# A nanobody against RidA, one mutant at a time

Target, the enamine deaminase RidA from Burkholderiales: MSSEPQKAAAAPVTHHNPSFLWDMSAGGFAQISVAEPGRLAFLSGQVAGAPNGEHMPPDLTSQAHIVAANLKMALTELGASANDVVMVRLYVVNATTGRFQQALTALRDTFSGGKPSITTIGVQALYTPDYQLEVEMVVRVP

Starting nanobody, numbered sequentially along the chain: QVQLQESGGGLVQPGGSLRLSCAASGTIISKKLMGWYRQAPGKERELVASILPLGSTIYAESVEGRFTISRDNVKNTLYLQMNSLKPEDTAMYYCRDLYAKSWGQGTQVTVSS

The predicted pose of the binder on its target:
Amino acid sequence: MSSEPQKAAAAPVTHHNPSFLWDMSAGGFAQISVAEPGRLAFLSGQVAGAPNGEHMPPDLTSQAHIVAANLKMALTELGASANDVVMVRLYVVNATTGRFQQALTALRDTFSGGKPSITTIGVQALYTPDYQLEVEMVVRVP
Amino acid sequence: QVQLQESGGGLVQPGGSLRLSCAASGTIISKKLMGWYRQAPGKERELVASILPLGSTIYAESVEGRFTISRDNVKNTLYLQMNSLKPEDTAMYYCRDLYAKSWGQGTQVTVSS
């Protein structure tokens, strides 16, 4: 009975910044993320909405911290970590480079240790006018 | 009734350290998304650190590596350890549940130039 080498375990999600595309790695993101076969979780966009009528803070940075907390709780629910995040979409109202940077700074720890692919988009409005940002994620469930 | 009392501010030289405290009653801070905000003269209030119910922390880029948010769940008290203080850290500092409607009196931090 010959022993065949066990196929080396592939990382469930791999991240690539090929030299012919803009290198996003300094920002903690990847141009391309490839998920191995498995279950994908699609998160509804996360906003700073208060589930029980609590006051929503009006400013982008406070809302971004709330959204970061929601994303981390969702990862915990899935048994996932930043390395399992495939794609992130960030929507910001009244977008400027500075407002994107403020939002991304608040979200950084959620993706620390991973390099998900990302799209950042300025929008005129979100579902409720007071929302300053919304973030959706695709996560490969380990 | 929720009450938050900030303390520990003062006058400090650049490079110095301070530890701010926020004693809480009428709420359990370990179940809330708690944060420290600051407001310098003529500027908007800004969130500089937060701590999640599960214990993860988030920092503004301007304070990361220098400030540490923490809590003591027995004393129901939130802390901000501020190291390597700079003149631009001069501000009134406030603790708050990020979902709260109102602000306390705050505690003044002044870093001499």
């Amino acid at each position: 009975m010959s022993s065949e080498p066990q196929k080396a375990a592939a990382a469930p999600v791999t991240h690539h910044n090929p030299s012919f595309l803009w290198d996003m790695s300094a920002g903690g993101f990847a141009q391309i993320s490839v998920a191995e076969p498995g279950r994908l979780a699609f998160l509804s966009g996360q906003v700073a909405g208060a589930p029980n009528g609590e006051h929503m803070p009006p400013d982008l940075t406070s809302q971004a911290h709330i959204v970061a907390a929601n994303l981390k709780m969702a990862l915990t629910e899935l048994g996932a970590s930043a390395n399992d995040v495939v794609m992130v979409r960030l929507y910001v109202v009244n977008a400027t480079t500075g407002r994107f940077q403020q939002a991304l700074t608040a979200l950084r720890d959620t993706f620390s240790g991973g390099k998900p692919s990302i799209t950042t988009i300025g929008v005129q409005a979100l579902y409720t006018p007071d929302y300053q940002l919304e973030v959706e994620m695709v996560v490969r469930v380990p | 009734q929720v009450q938050l009392q900030e303390s520990g501010g003062g006058l400090v030289q650049p490079g110095g350290s301070l530890r701010l405290s926020c004693a809480a009653s009428g709420t359990i801070i370990s179940k809330k998304l708690m944060g420290w905000y600051r407001q310098a003269p003529g500027k908007e209030r800004e969130l500089v650190a937060s701590i999640l119910p599960l214990g993860s922390t988030i920092y503004a880029e301007s304070v990361e590596g220098r400030f540490t948010i923490s809590r003591d769940n027995v004393k129901n008290t939130l802390y901000l350890q501020m190291n390597s203080l700079k003149p631009e850290d001069t501000a009134m500092y406030y603790c708050r549940d990020l979902y709260a409607k109102s602000w306390g009196q705050g505690t003044q931090v002044t870093v001499s130039s």

Every structure and binding effect described here is a computational prediction, not a measurement.

## CDR2, CDR3 and their partners on the target

How would you characterise the predicted effect of mutating the binder's S to E at position 50, L to I at 54 and I to L at 58?

Result: Impaired binding is predicted, so the starting design remains our baseline. In CDR2, S50 hydrogen-bonds to target H65, I58 rests against target H65 and A106, and L54 only grazes target T76. The mutant cannot be placed reliably, so we cannot tell which contacts suffer.

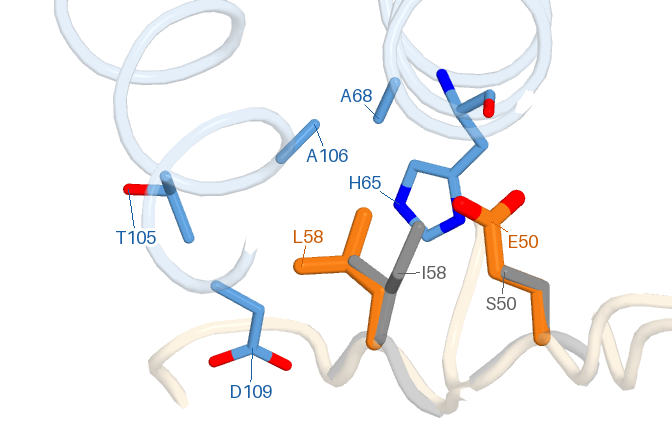
S to E at 50 and I to L at 58, overlaid on the baseline pose near target H65 and A106, with old side chains gray, new ones orange and target residues blue. Throughout, dashed lines are the polar contacts of just the one model drawn; only those that persist from model to model count as bonds in the text.

Might Y to R at position 99 make this a weaker binder in the prediction?

Result: Not weaker; it is predicted to be stronger, and becomes the baseline. This CDR3 tyrosine lies against target A50, E54 and I66. Arginine keeps the E54 and I66 contacts and adds a salt bridge to E54, a hydrogen bond to target N70 and a backbone-to-backbone hydrogen bond with target H55. A long aliphatic stem with a positive tip seems to suit this partly greasy, partly acidic site.

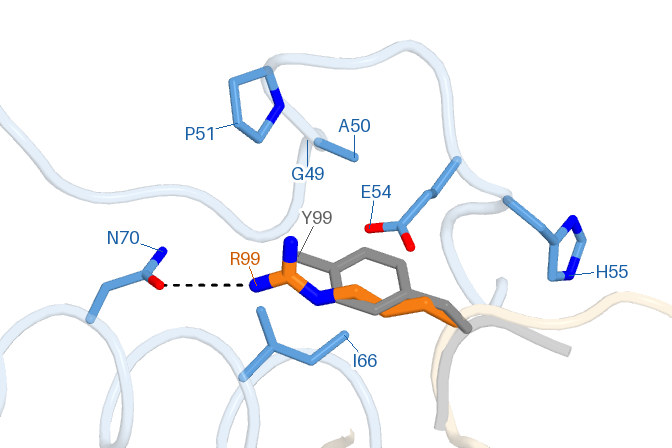
Y to R at 99, with target A50, E54, H55, I66 and N70.

With L to Y at position 52, L to F at 54 and R to N at 99, does predicted binding match, exceed or fall short of the baseline's?

Result: Predicted binding falls far short, and we keep the baseline. The mutations replace both the salt-bridging arginine and L52, which sits against target A69 and K72. Aromatic rings might also crowd CDR2, but without a trustworthy pose we cannot divide the blame.

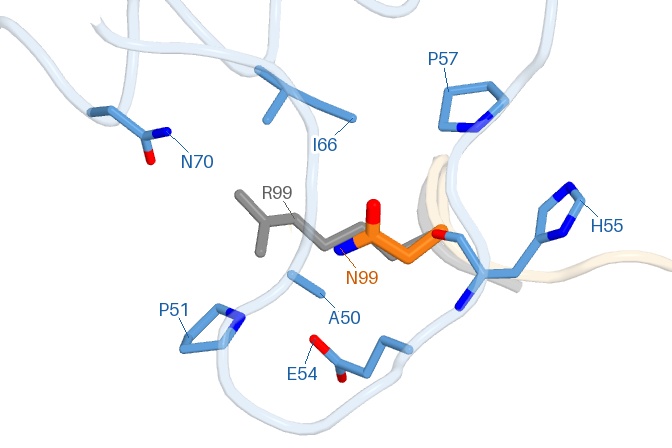
R to N at 99, overlaid on the baseline pose near target E54, I66 and N70.

## Around the target's H65 helix and H55 loop

Do L to E at position 33, I to R at 58 and L to F at 98 do anything to predicted binding?

Result: Yes, they are predicted to weaken it greatly, and are dropped. In the baseline, L33 of CDR1 touches target H65 and I66, I58 touches H65 and A106, and L98 of CDR3 touches S62 and I66. No dependable pose emerges for the mutant. Two charges and a bulky ring plausibly disrupt this aliphatic patch.

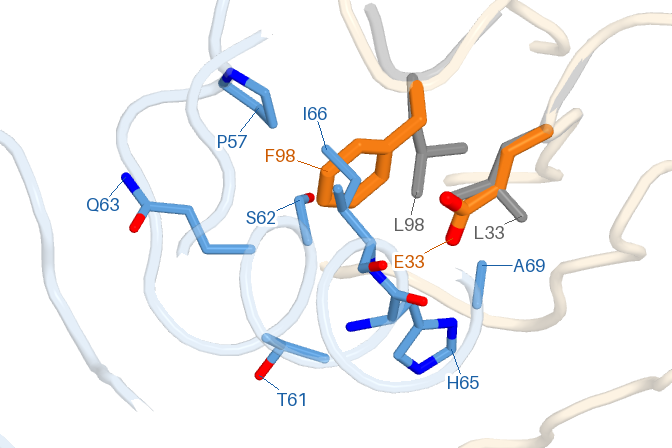
L to E at 33 and L to F at 98, overlaid on the baseline pose near target S62, H65 and I66.

Compared with the baseline, does Y to D at position 59 improve predicted binding?

Result: No, predicted binding is on a par, and Y59 stays. This CDR2 tyrosine only brushes target T105, and aspartate brushes target T105 and H65. Binder S56 also loses its contact with target K72, at no evident net cost. Position 59 appears peripheral.

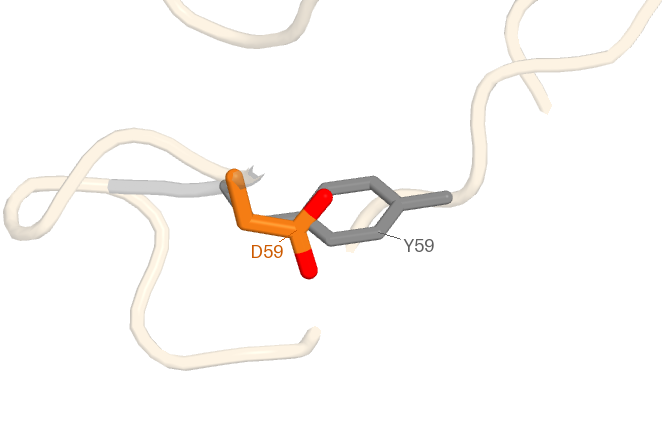
Y to D at 59, with no target residue near enough to draw.

What consequence does R to W at position 96 have for predicted binding?

Result: Predicted binding becomes weaker, so R96 stays. This CDR3 arginine hardly reaches target H55, and the tryptophan mutant has no reliable placement. The contacts do not explain the loss.

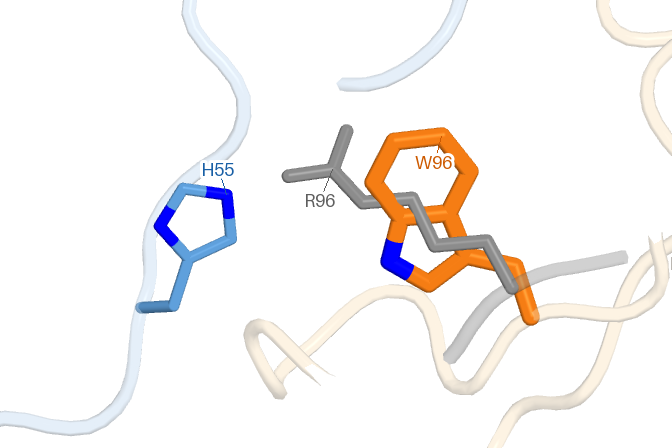
R to W at 96, with target H55.

How would you characterise the predicted effect of R to N at position 99 alone?

Result: Severely impaired binding is predicted, and R99 stays. The mutant's pose is uncertain, but asparagine is neutral and cannot form the salt bridge with target E54. It is probably also too short to lie along target I66, as both arginine and tyrosine do. This mutation could by itself account for the failure of the earlier triple mutant that contains it.

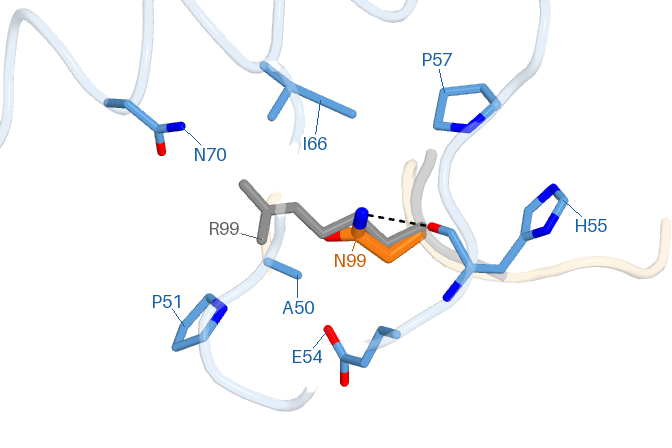
R to N at 99, with target E54, H55, I66 and N70.

Might L to Q at position 98 make this a weaker binder in the prediction?

Result: Yes, a much weaker one as modelled, so leucine stays. L98 nestles against target S62 and I66, whereas the mutant yields no convincing pose. Glutamine is roughly similar in size, which suggests that its polarity is the trouble.

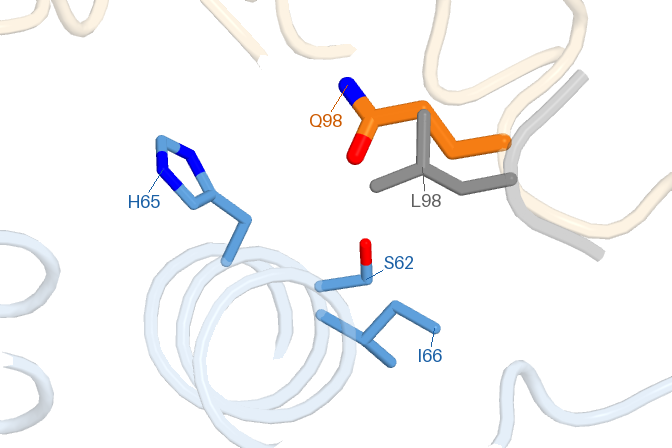
L to Q at 98, with target S62, H65 and I66.

With L to I at position 33, does predicted binding match, exceed or fall short of the baseline's?

Result: Predicted binding exceeds it, and I33 joins the baseline. Leucine contacts target H65 and I66, while isoleucine contacts I66 and A69, further along the helix. The two side chains are isomers, so the gain probably comes from shape: branching nearer the backbone may fit this surface better.

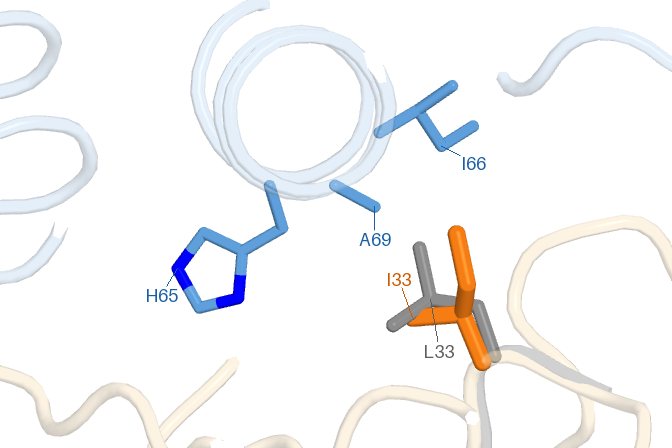
L to I at 33, with target H65, I66 and A69.

Does L to N at position 98 do anything to predicted binding?

Result: Yes, it is predicted to weaken it sharply, and is dropped. In the current baseline L98 leans on target H65; where asparagine would sit is unclear. Two amides of different lengths both fare badly here, pointing to a need for hydrophobic contact with the helix.

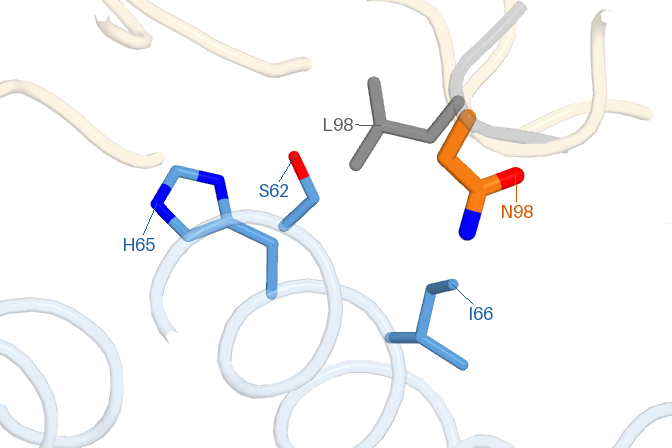
L to N at 98, overlaid on the baseline pose near target S62, H65 and I66.

## CDR2 and the rim of the interface

Compared with the baseline, do L to I at position 54, T to S at 57 and I to L at 58 improve predicted binding?

Result: No, predicted binding declines, and none is kept. Position 54 moves from grazing target M73 and T76 to resting on K72, while position 57 only skims target D109 either way. Position 58 keeps target H65 but trades A106 for D109, plausibly a poorer partner for a nonpolar side chain.

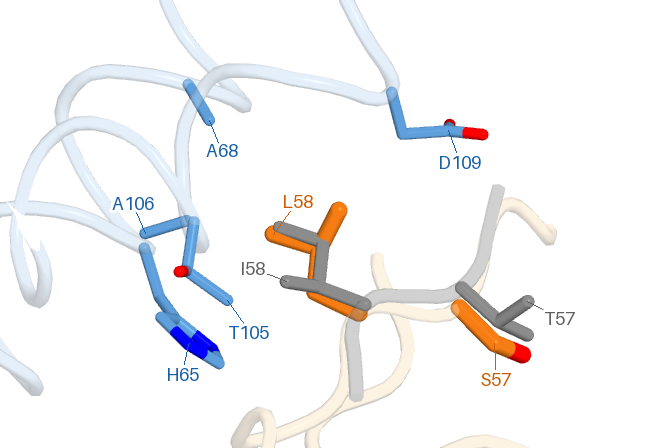
T to S at 57 and I to L at 58, with target H65, A106 and D109.

What consequence does I to L at position 58 alone have for predicted binding?

Result: Predicted binding becomes weaker, so I58 stays. Isoleucine spans target H65 and A106, on separate helices, whereas leucine holds only H65. Losing that bridge is the likely cost, and it may contribute in both triple mutants carrying L58. Even an exchange of isomers can matter.

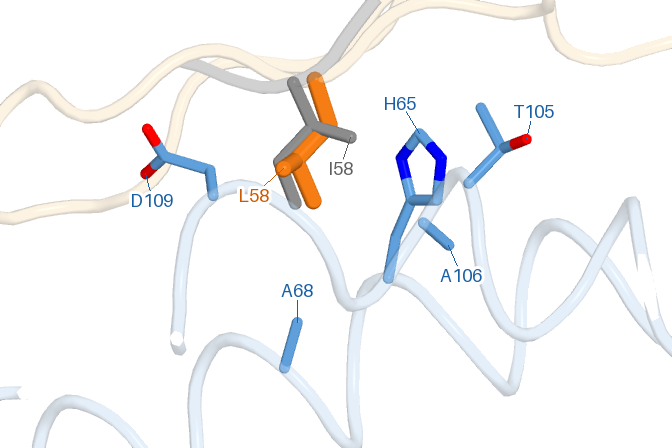
I to L at 58, with target H65, A68 and A106.

How would you characterise the predicted effect of L to T at position 54?

Result: Essentially unchanged binding is predicted, and the baseline stands. Leucine makes only glancing contact with target M73 and T76, and threonine makes no lasting contact. Hydrophobicity here seems to contribute little.

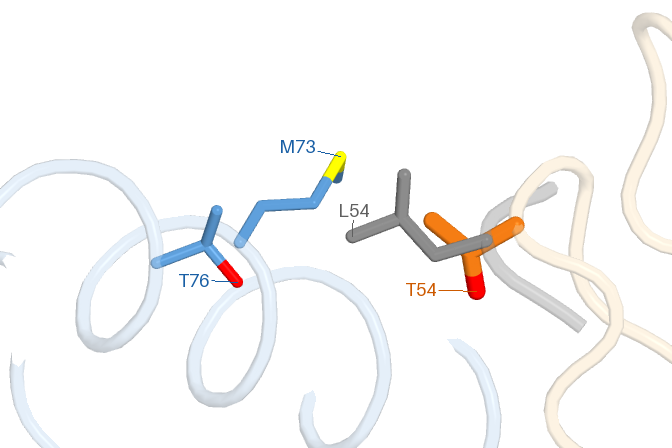
L to T at 54, with target M73 and T76.

Might S to H at position 56, Y to Q at 59 and R to Y at 99 make this a weaker binder in the prediction?

Result: Yes, a far weaker one as modelled, and all three are dropped. Position 56 still meets target K72, and 59 still grazes target T105. Baseline R99 now hydrogen-bonds to the backbone of target A48 and H55 and lies against A50, E54 and I66. Tyrosine loses the H55 bond and the E54 contact. Given arginine's earlier advantage over tyrosine, position 99 is the leading suspect, although this mutant does not isolate it.

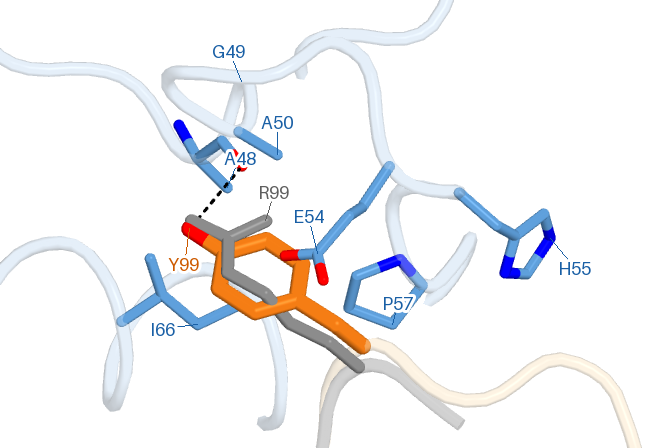
R to Y at 99, with target A48, A50, E54, H55 and I66.

With P to R at position 53, L to D at 54 and A to G at 100, does predicted binding match, exceed or fall short of the baseline's?

Result: Predicted binding exceeds it, and all three enter the baseline. In CDR2, R53 brushes target M73 where proline has no lasting contact, and D54 grazes target K72 instead of M73 and T76. Binder S56 stops packing against K72. In CDR3, G100 turns alanine's faint touch on target H55 into a hydrogen bond from its own backbone. Glycine's flexibility may permit that bond, and aspartate may complement the nearby lysine, but no single mutation can be credited.

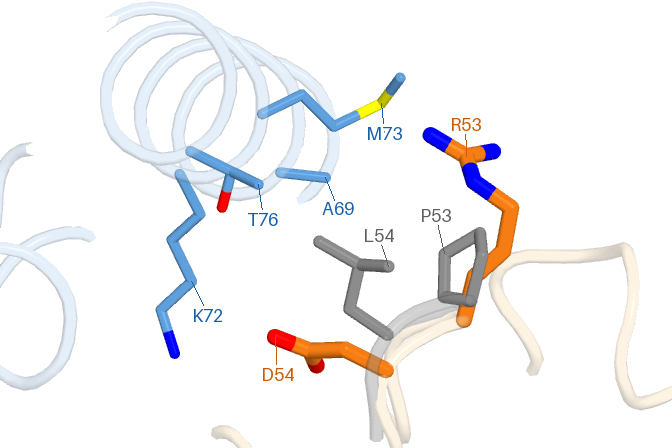
P to R at 53 and L to D at 54, with target K72, M73 and T76.

## The whole interface

The best design overall: QVQLQESGGGLVQPGGSLRLSCAASGTIISKKIMGWYRQAPGKERELVASILRDGSTIYAESVEGRFTISRDNVKNTLYLQMNSLKPEDTAMYYCRDLRGKSWGQGTQVTVSS

It carries I33, R53, D54, R99 and G100. It is predicted to bind far better than the starting nanobody, with a confidently modelled interface.

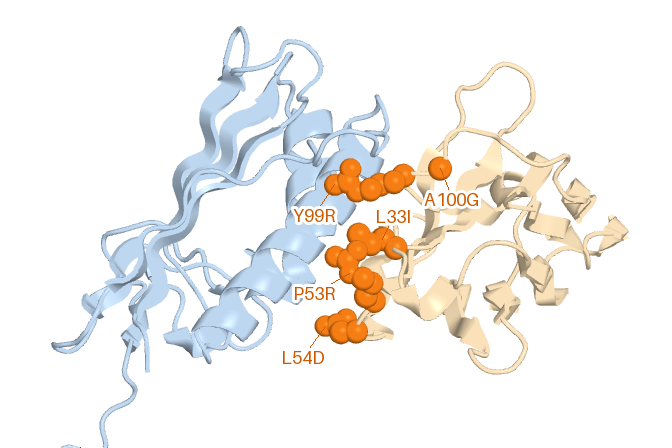
The final complex, with the target pale blue, the binder pale orange and side chains that differ from the start as orange spheres.

So what does this target want? Along its helix from T61 to M73, the predictions favor aliphatic side chains of the right shape: binder I33 against target I66 and A69, L98 against S62, H65 and I66, and I58 bridging H65 and A106. Binder L47 and L52 extend this surface. Binder Y37, S50 and S56 hydrogen-bond to target S62, H65 and K72 respectively, and binder E64 forms a salt bridge with target R108, though none of these supporting positions is tested alone.

At the target's loop, the predictions favor a long, positive hydrogen-bond donor: binder R99, which reaches the backbone of target A48 and H55 while lying against E54 and I66. Binder G100 and K101 also engage H55, with G100 favored as part of a set with R53 and D54.

The binder's rim is more forgiving, accepting threonine at 54 and aspartate at 59. The predictions argue against polar amides at 98, asparagine or a return to tyrosine at 99, leucine at 58 and tryptophan at 96.